Editing a minibinder against an ACT domain-containing protein

The target was an ACT domain-containing protein from Phenylobacterium sp.

Target sequence: MTGPAAGAARRCFLIDASTESDALLRVLTPFAVQGVDLLEVTLVRTEGGICVRVETEGLDARRAETLTRRLEGLPVVIRVGLGWRAAAQAAA

Starting binder sequence: MSKEELLREVMKQAKEFLKRKRAEGDPYFDDEIGEVKRAIKTLRKYVEGDDAENFNFEEFLNN

Backbone model:
């Protein structure tokens, strides 16, 4: 039995991709292959393509780095930003 | 874009992607099918929840 909160990590990916006809499919596929739960997917069309924001759950830092590398390796992907929603600093 | 619109767009892209790969004679076509199937299942879970009905991927792929 490992520590209690291991599967609760939340990550936000900001993915800029080209205007290819399969860009959204290609951007989302690595998340599915890695078995990542999707909390939120937002698509914004930009002048140069699309920007996809993906919020995930249960993805630790190592898996997040692996996923980022896979996304950056896709021909349709221009840039990947790995953001965070920091838990509010609430009183303990 | 709503969750339903996202799913429709991904399924449209998936069909077009696989039709193109088939027409190109891509030697990795079977691997591409597998990954697309996973992507659709994952997005359907996101859009429809854990109770998503079984999806007839073979019918989808062939139409």
């Amino acid at each position: 039995m490992t520590g209690p909160a291991a599967g609760a990590a939340r990550r936000c990916f900001l993915i800029d991709a080209s205007t290819e006809s399969d860009a959204l499919l290609r951007v989302l596929t690595p998340f599915a292959v890695q078995g990542v739960d999707l909390l939120e997917v937002t698509l914004v069309r930009t002048e140069g393509g699309i920007c996809v924001r993906v919020e995930t759950e249960g993805l630790d830092a190592r898996r997040a780095e692996t996923l980022t590398r896979r996304l950056e390796g896709l021909p349709v992907v221009i840039r990947v930003g790995l953001g965070w929603r920091a838990a509010a600093q609430a009183a303990a | 874009m709503s969750k339903e619109e996202l799913l429709r767009e991904v399924m449209k892209q998936a069909k077009e992607f696989l039709k193109r790969k088939r027409a190109e004679g891509d030697p990795y076509f079977d691997d591409e099918i597998g990954e697309v199937k996973r992507a659709i299942k994952t997005l359907r879970k996101y859009v429809e929840g854990d109770d998503a009905e079984n999806f007839n991927f073979e019918e989808f792929l062939n139409n």

All structures here were modelled, so every effect on binding was a prediction rather than a measurement.

The first variant, Glu16→Ala with Ala39→Val, was predicted to boost binding. In the binder's second helix, Ala39 had touched only target Thr29, whereas valine also reached Leu25, Leu28 and Ala32. In the first helix, position 16 lost a glancing contact with target Ser21, and Leu6 gained one with target Leu24. Better filling of a largely nonpolar patch was a plausible cause, although neither edit was tested alone. This variant became the parent sequence, the best design so far and the basis for further edits.

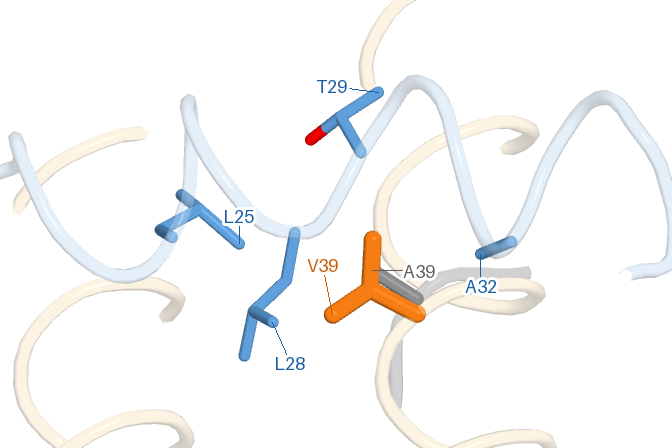
Ala39→Val is shown with the old side chain in gray, the new one in orange, and target Leu25, Leu28, Thr29 and Ala32 in blue. Dashes in these pictures mark polar contacts in a single prediction; the text counts only contacts that most of the models share.

Phe17→Tyr with Val39→Ile was predicted to diminish binding. In the first helix, tyrosine kept phenylalanine's contact with target Leu25 but lost Asp22. Isoleucine missed target Leu28, and binder Glu35 lost its packing against target Thr29 and Val33. Either edit could have loosened the fit, and neither was kept.

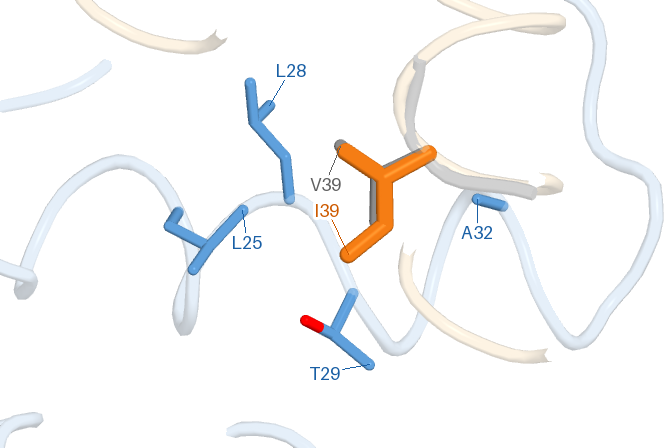
Val39→Ile is shown with target Leu25, Leu28, Thr29 and Ala32.

Together, Gln13→Trp, Phe17→Tyr and Arg38→Val greatly diminished predicted binding. Gln13, in the first helix, had hydrogen-bonded to the target backbone at Ser21, Leu24 and Leu25, while tryptophan merely rested against Ser21. A glutamine amide can both donate and accept hydrogen bonds, a role tryptophan's ring probably could not fill. Valine likewise lost arginine's bonds to the backbone of target Ala32 and Val33. Tyrosine traded target Asp22 and Leu25 for packing and a hydrogen bond with Arg26. The parent sequence stood.

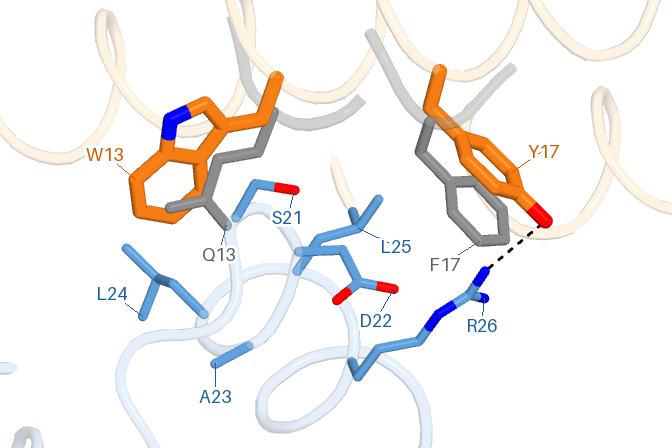
Gln13→Trp and Phe17→Tyr appear beside target Ser21 through Arg26.

The variant carrying Leu6→Ala and Phe17→Met was predicted to diminish binding and was dropped. In the first helix, Leu6 had packed against target Leu24 and Val41, which the shorter alanine hardly reached. Methionine only grazed target Asp22, Leu25 and Arg26. Both edits appeared to remove useful hydrophobic packing.

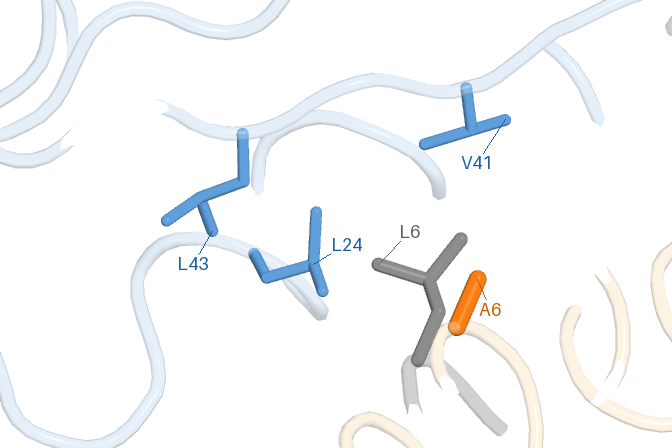
Leu6→Ala is shown with target Leu24, Val41 and Leu43.

With Ala14→Val and Val39→Asn, predicted binding diminished sharply. Position 14, in the first helix, touched target Leu25 either way. Asparagine hydrogen-bonded to target Thr29 and the Leu25 backbone but lost Ala32, and binder Gln13 lost its bond to target Ser21. Burying a polar amide among leucines may have cost more than the new bonds repaid, or the extra bulk at position 14 may have disturbed its neighbor. Both edits were discarded.

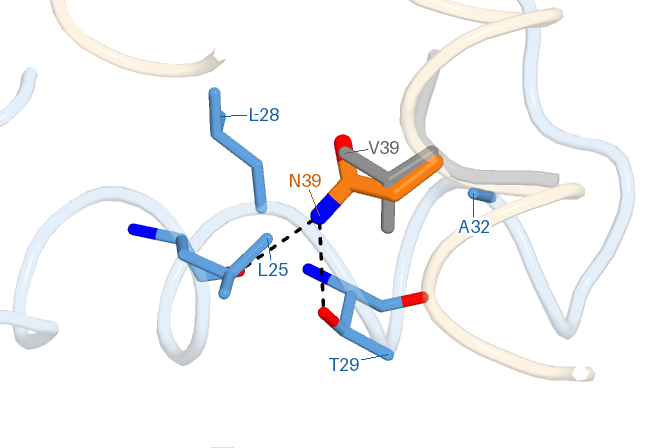
Val39→Asn appears with target Leu25, Leu28, Thr29 and Ala32.

Pairing Gln13→Glu with Val39→Ala was predicted to diminish binding. Glutamate kept the backbone hydrogen bonds to target Leu24 and Leu25 but lost the one to Ser21, consistent with a carboxylate that can accept hydrogen bonds but cannot donate them. Alanine again reached only target Thr29. The polar and nonpolar losses could not be separated, and the parent sequence was retained.

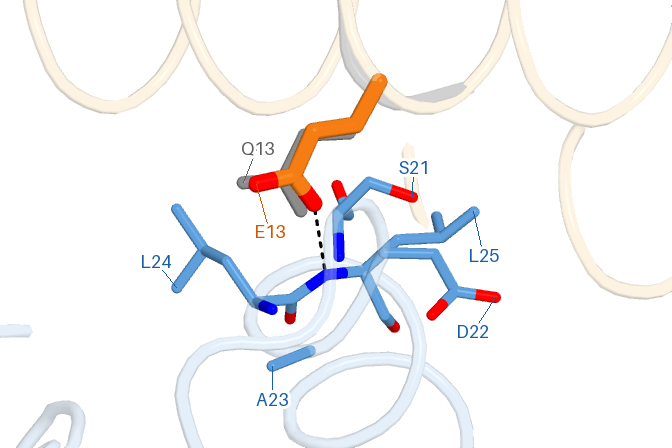
Gln13→Glu is shown beside target Ser21 through Leu25.

A variant combining Leu6→Phe, Phe17→Asp and Glu35→Phe was predicted to diminish binding severely, and the binder settled in a different orientation. Position 6 moved from target Leu24 and Val41 to Leu25, Leu28, Thr29 and Ala32. Position 17 left target Asp22 and Leu25 for Thr42 and Leu43, while position 35, in the second helix, left target Thr29 and Val33 for Arg45 and Ile50. So broad a rearrangement said little about any single edit, and none was kept.

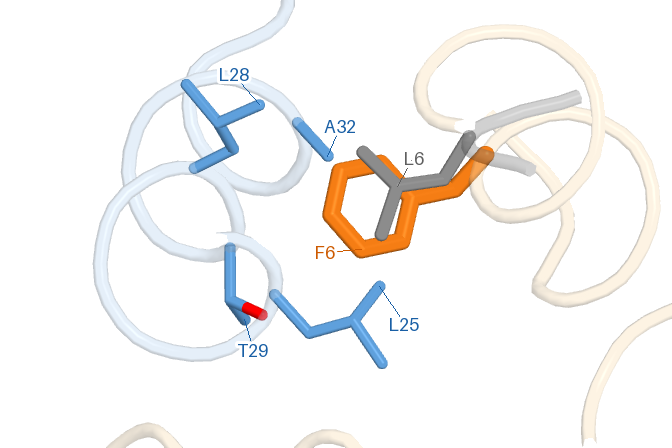
Leu6→Phe is shown with target Leu25, Leu28, Thr29 and Ala32, the old binder overlaid on the new orientation.

Glu32→Tyr and Arg38→Lys, both in the second helix, boosted predicted binding. Binder position 32 made no lasting contact with the target before or after. Lysine still lay against target Ala32 and Val33 but lacked arginine's hydrogen bonds to their backbone, so the contacts did not explain the gain. Both edits entered the parent sequence.

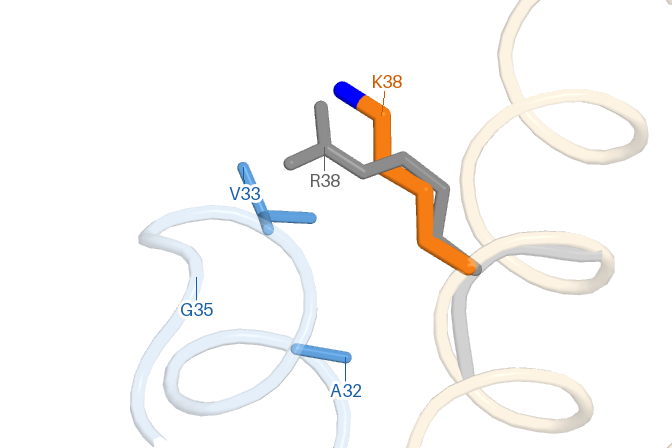
Arg38→Lys appears with target Ala32, Val33 and Gly35.

Val39→Leu with Leu43→Ile left predicted binding about the same. In this parent sequence, Val39 touched target Leu25, Thr29 and Ala32, and leucine exchanged Thr29 for Leu28. Binder position 43, a turn further along the helix, only brushed target Leu28 and Leu38 with either side chain. The patch seemed to tolerate a larger aliphatic residue, so size alone was an unlikely explanation for the earlier result with Ile39. Neither edit was adopted.

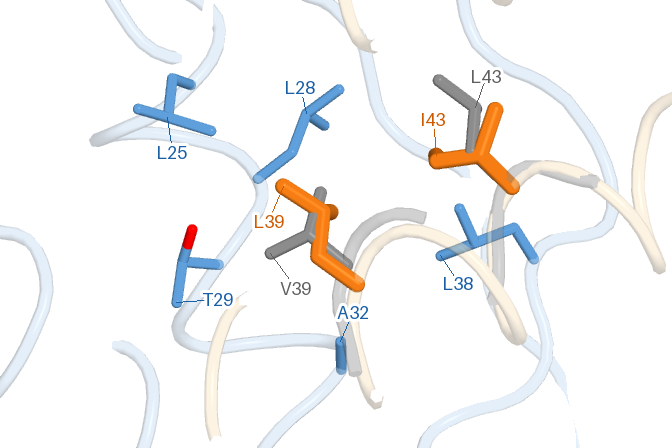
Val39→Leu and Leu43→Ile are shown with target Leu25, Leu28, Thr29, Ala32 and Leu38.

Met1→Phe with Leu6→Lys was predicted to diminish binding greatly. At the binder's amino terminus, phenylalanine lay against target Leu43 just as methionine had. Lysine kept contact with target Val41 and hydrogen-bonded to its backbone, but lost Leu24. A charge in this hydrophobic site was the likelier problem, although the pairing left that unproven. The variant was set aside.

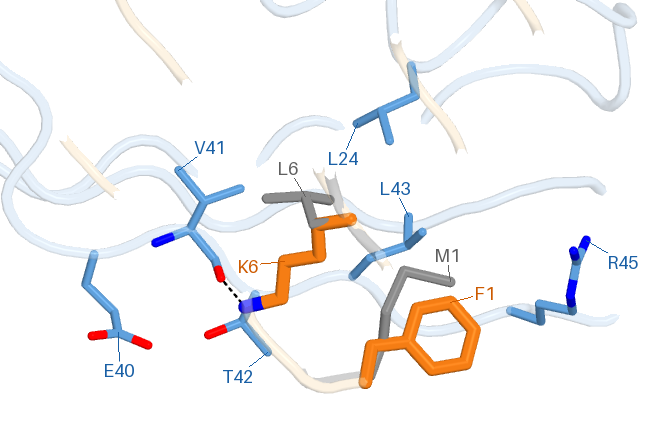
Leu6→Lys and Met1→Phe appear with target Leu24, Glu40 through Leu43, and Arg45.

Predicted binding was essentially unchanged by Lys38→Arg with Leu43→Ala. Arginine restored the backbone hydrogen bonds to target Ala32 and Val33, while alanine gave up faint contacts with target Leu28 and Leu38. Either both changes mattered little or their effects offset each other. The parent sequence kept Lys38 and Leu43.

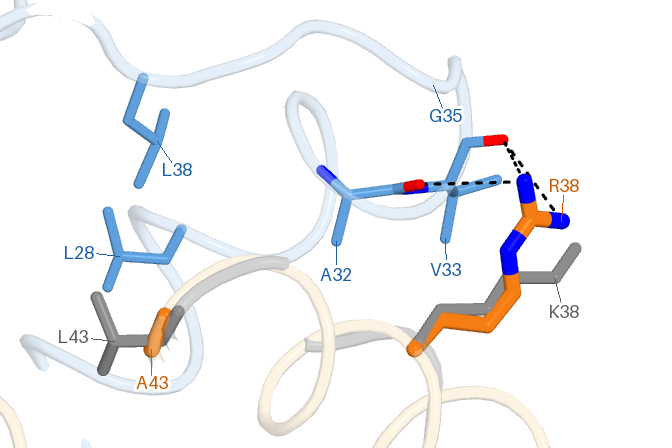
Lys38→Arg and Leu43→Ala are shown with target Leu28, Ala32, Val33, Gly35 and Leu38.

For Leu43→Val with Tyr46→Gln, the prediction was sharply diminished binding. Tyr46, late in the second helix, had lain along target Leu38, Leu39, Glu40 and Val41 and hydrogen-bonded to the strand backbone at Val41. Glutamine scarcely touched this stretch, and valine only skimmed target Leu28. Since other variants had tolerated changes at binder position 43, losing tyrosine's broad ring and hydrogen bond was the probable cause. Neither edit was carried forward.

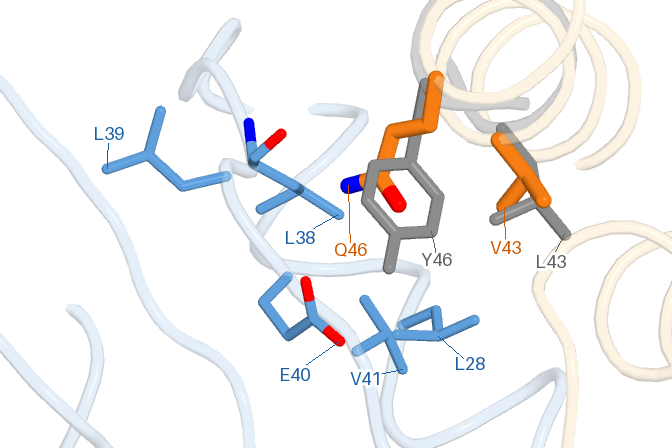
Tyr46→Gln and Leu43→Val appear with target Leu28 and Leu38 through Val41.

The variant with Glu48→Phe, Asp51→Asn and Glu53→Gly was predicted to boost binding. These positions, at the end of the second helix and in the following loop, had no stable target contact before or after, so contacts offered no explanation. Removing negative charge or altering the loop's conformation might have helped. All three edits joined the parent sequence.

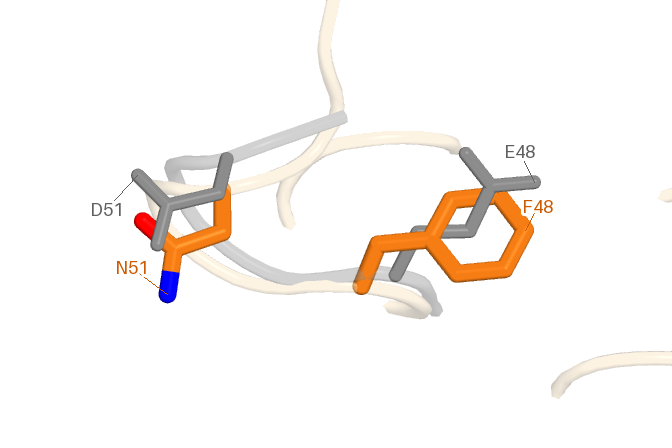
Glu48→Phe and Asp51→Asn are shown with no target residue near enough to draw.

Lys19→Arg with Tyr28→Leu made no appreciable difference to predicted binding. Position 19 in the first helix and position 28 in the loop after it did not engage the target in either form, which fit the neutral result. The parent sequence stayed as it was.

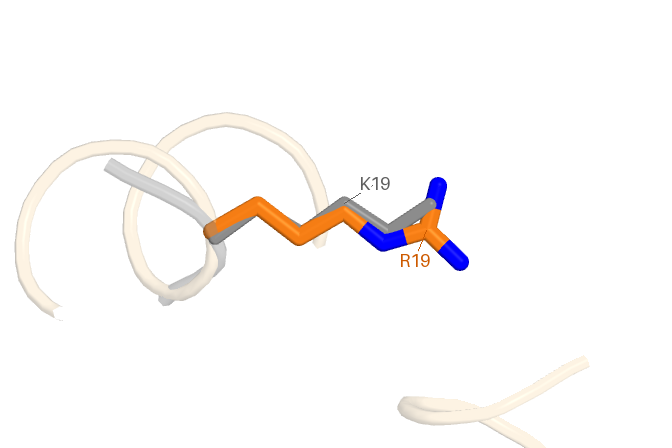
Lys19→Arg is shown with no target residue close enough to include.

With Lys45→Arg, Asn54→Pro and Asn56→Asp, predicted binding held roughly steady. In the second helix, arginine preserved lysine's salt bridge to target Asp37, suggesting that either positive side chain could serve. The two loop positions formed no persistent target contacts. These edits were not retained.

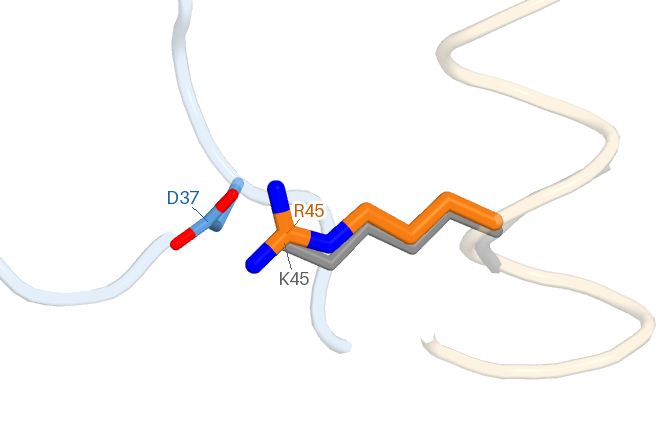
Lys45→Arg appears beside target Asp37.

Arg8→Glu, Phe29→Tyr and Lys45→Arg together were predicted to leave binding much as it was. Arg45 again paired with target Asp37, while binder positions 8 and 29, in the first and second helices, remained outside the interface. The parent sequence was unchanged.

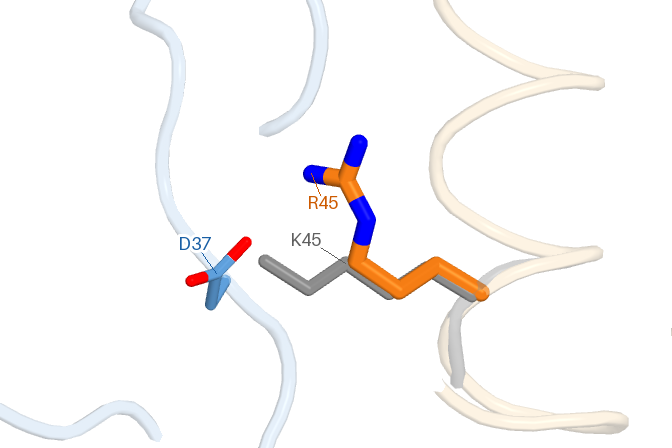
Lys45→Arg is shown in this variant with target Asp37.

The best design overall carried Glu16→Ala, Glu32→Tyr, Arg38→Lys, Ala39→Val, Glu48→Phe, Asp51→Asn and Glu53→Gly. Together, these edits were predicted to boost binding greatly over the start, and the interface was modelled with confidence.

Final binder sequence: MSKEELLREVMKQAKAFLKRKRAEGDPYFDDYIGEVKKVIKTLRKYVFGDNAGNFNFEEFLNN

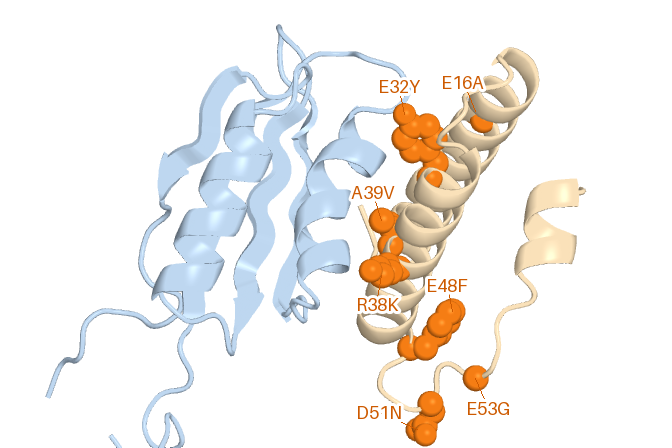
The final complex is shown with the target in pale blue, the binder in pale orange, and side chains that differ from the start as orange spheres.

Against this target, the predictions favored two helices that covered nonpolar side chains and hydrogen-bonded to exposed backbone. On the binder's first helix, that meant an aliphatic Leu6 against target Leu24 and Val41, an aromatic Phe17 against target Leu25, and the Gln13 amide bonding to the target backbone at Ser21, Leu24 and Leu25. On the second helix, they favored valine or leucine at position 39 near target Leu25 and Ala32, and Tyr46 along the target strand. Lysine or arginine appeared acceptable at binder positions 38 and 45, the latter pairing with target Asp37. Binder Glu9, Val10, Thr42 and Arg20, which formed a salt bridge with target Asp22, also lined the interface but were never varied.

The predictions argued against shrinking or charging binder position 6, placing a polar residue at 39 or returning it to alanine, and replacing Gln13, Phe17 or Tyr46 with the residues tried. Because edits always came in groups, each preference remained an inference. New hydrogen bonds did not ensure better predicted binding, and some gains came with edits away from the interface, for reasons the contacts did not reveal.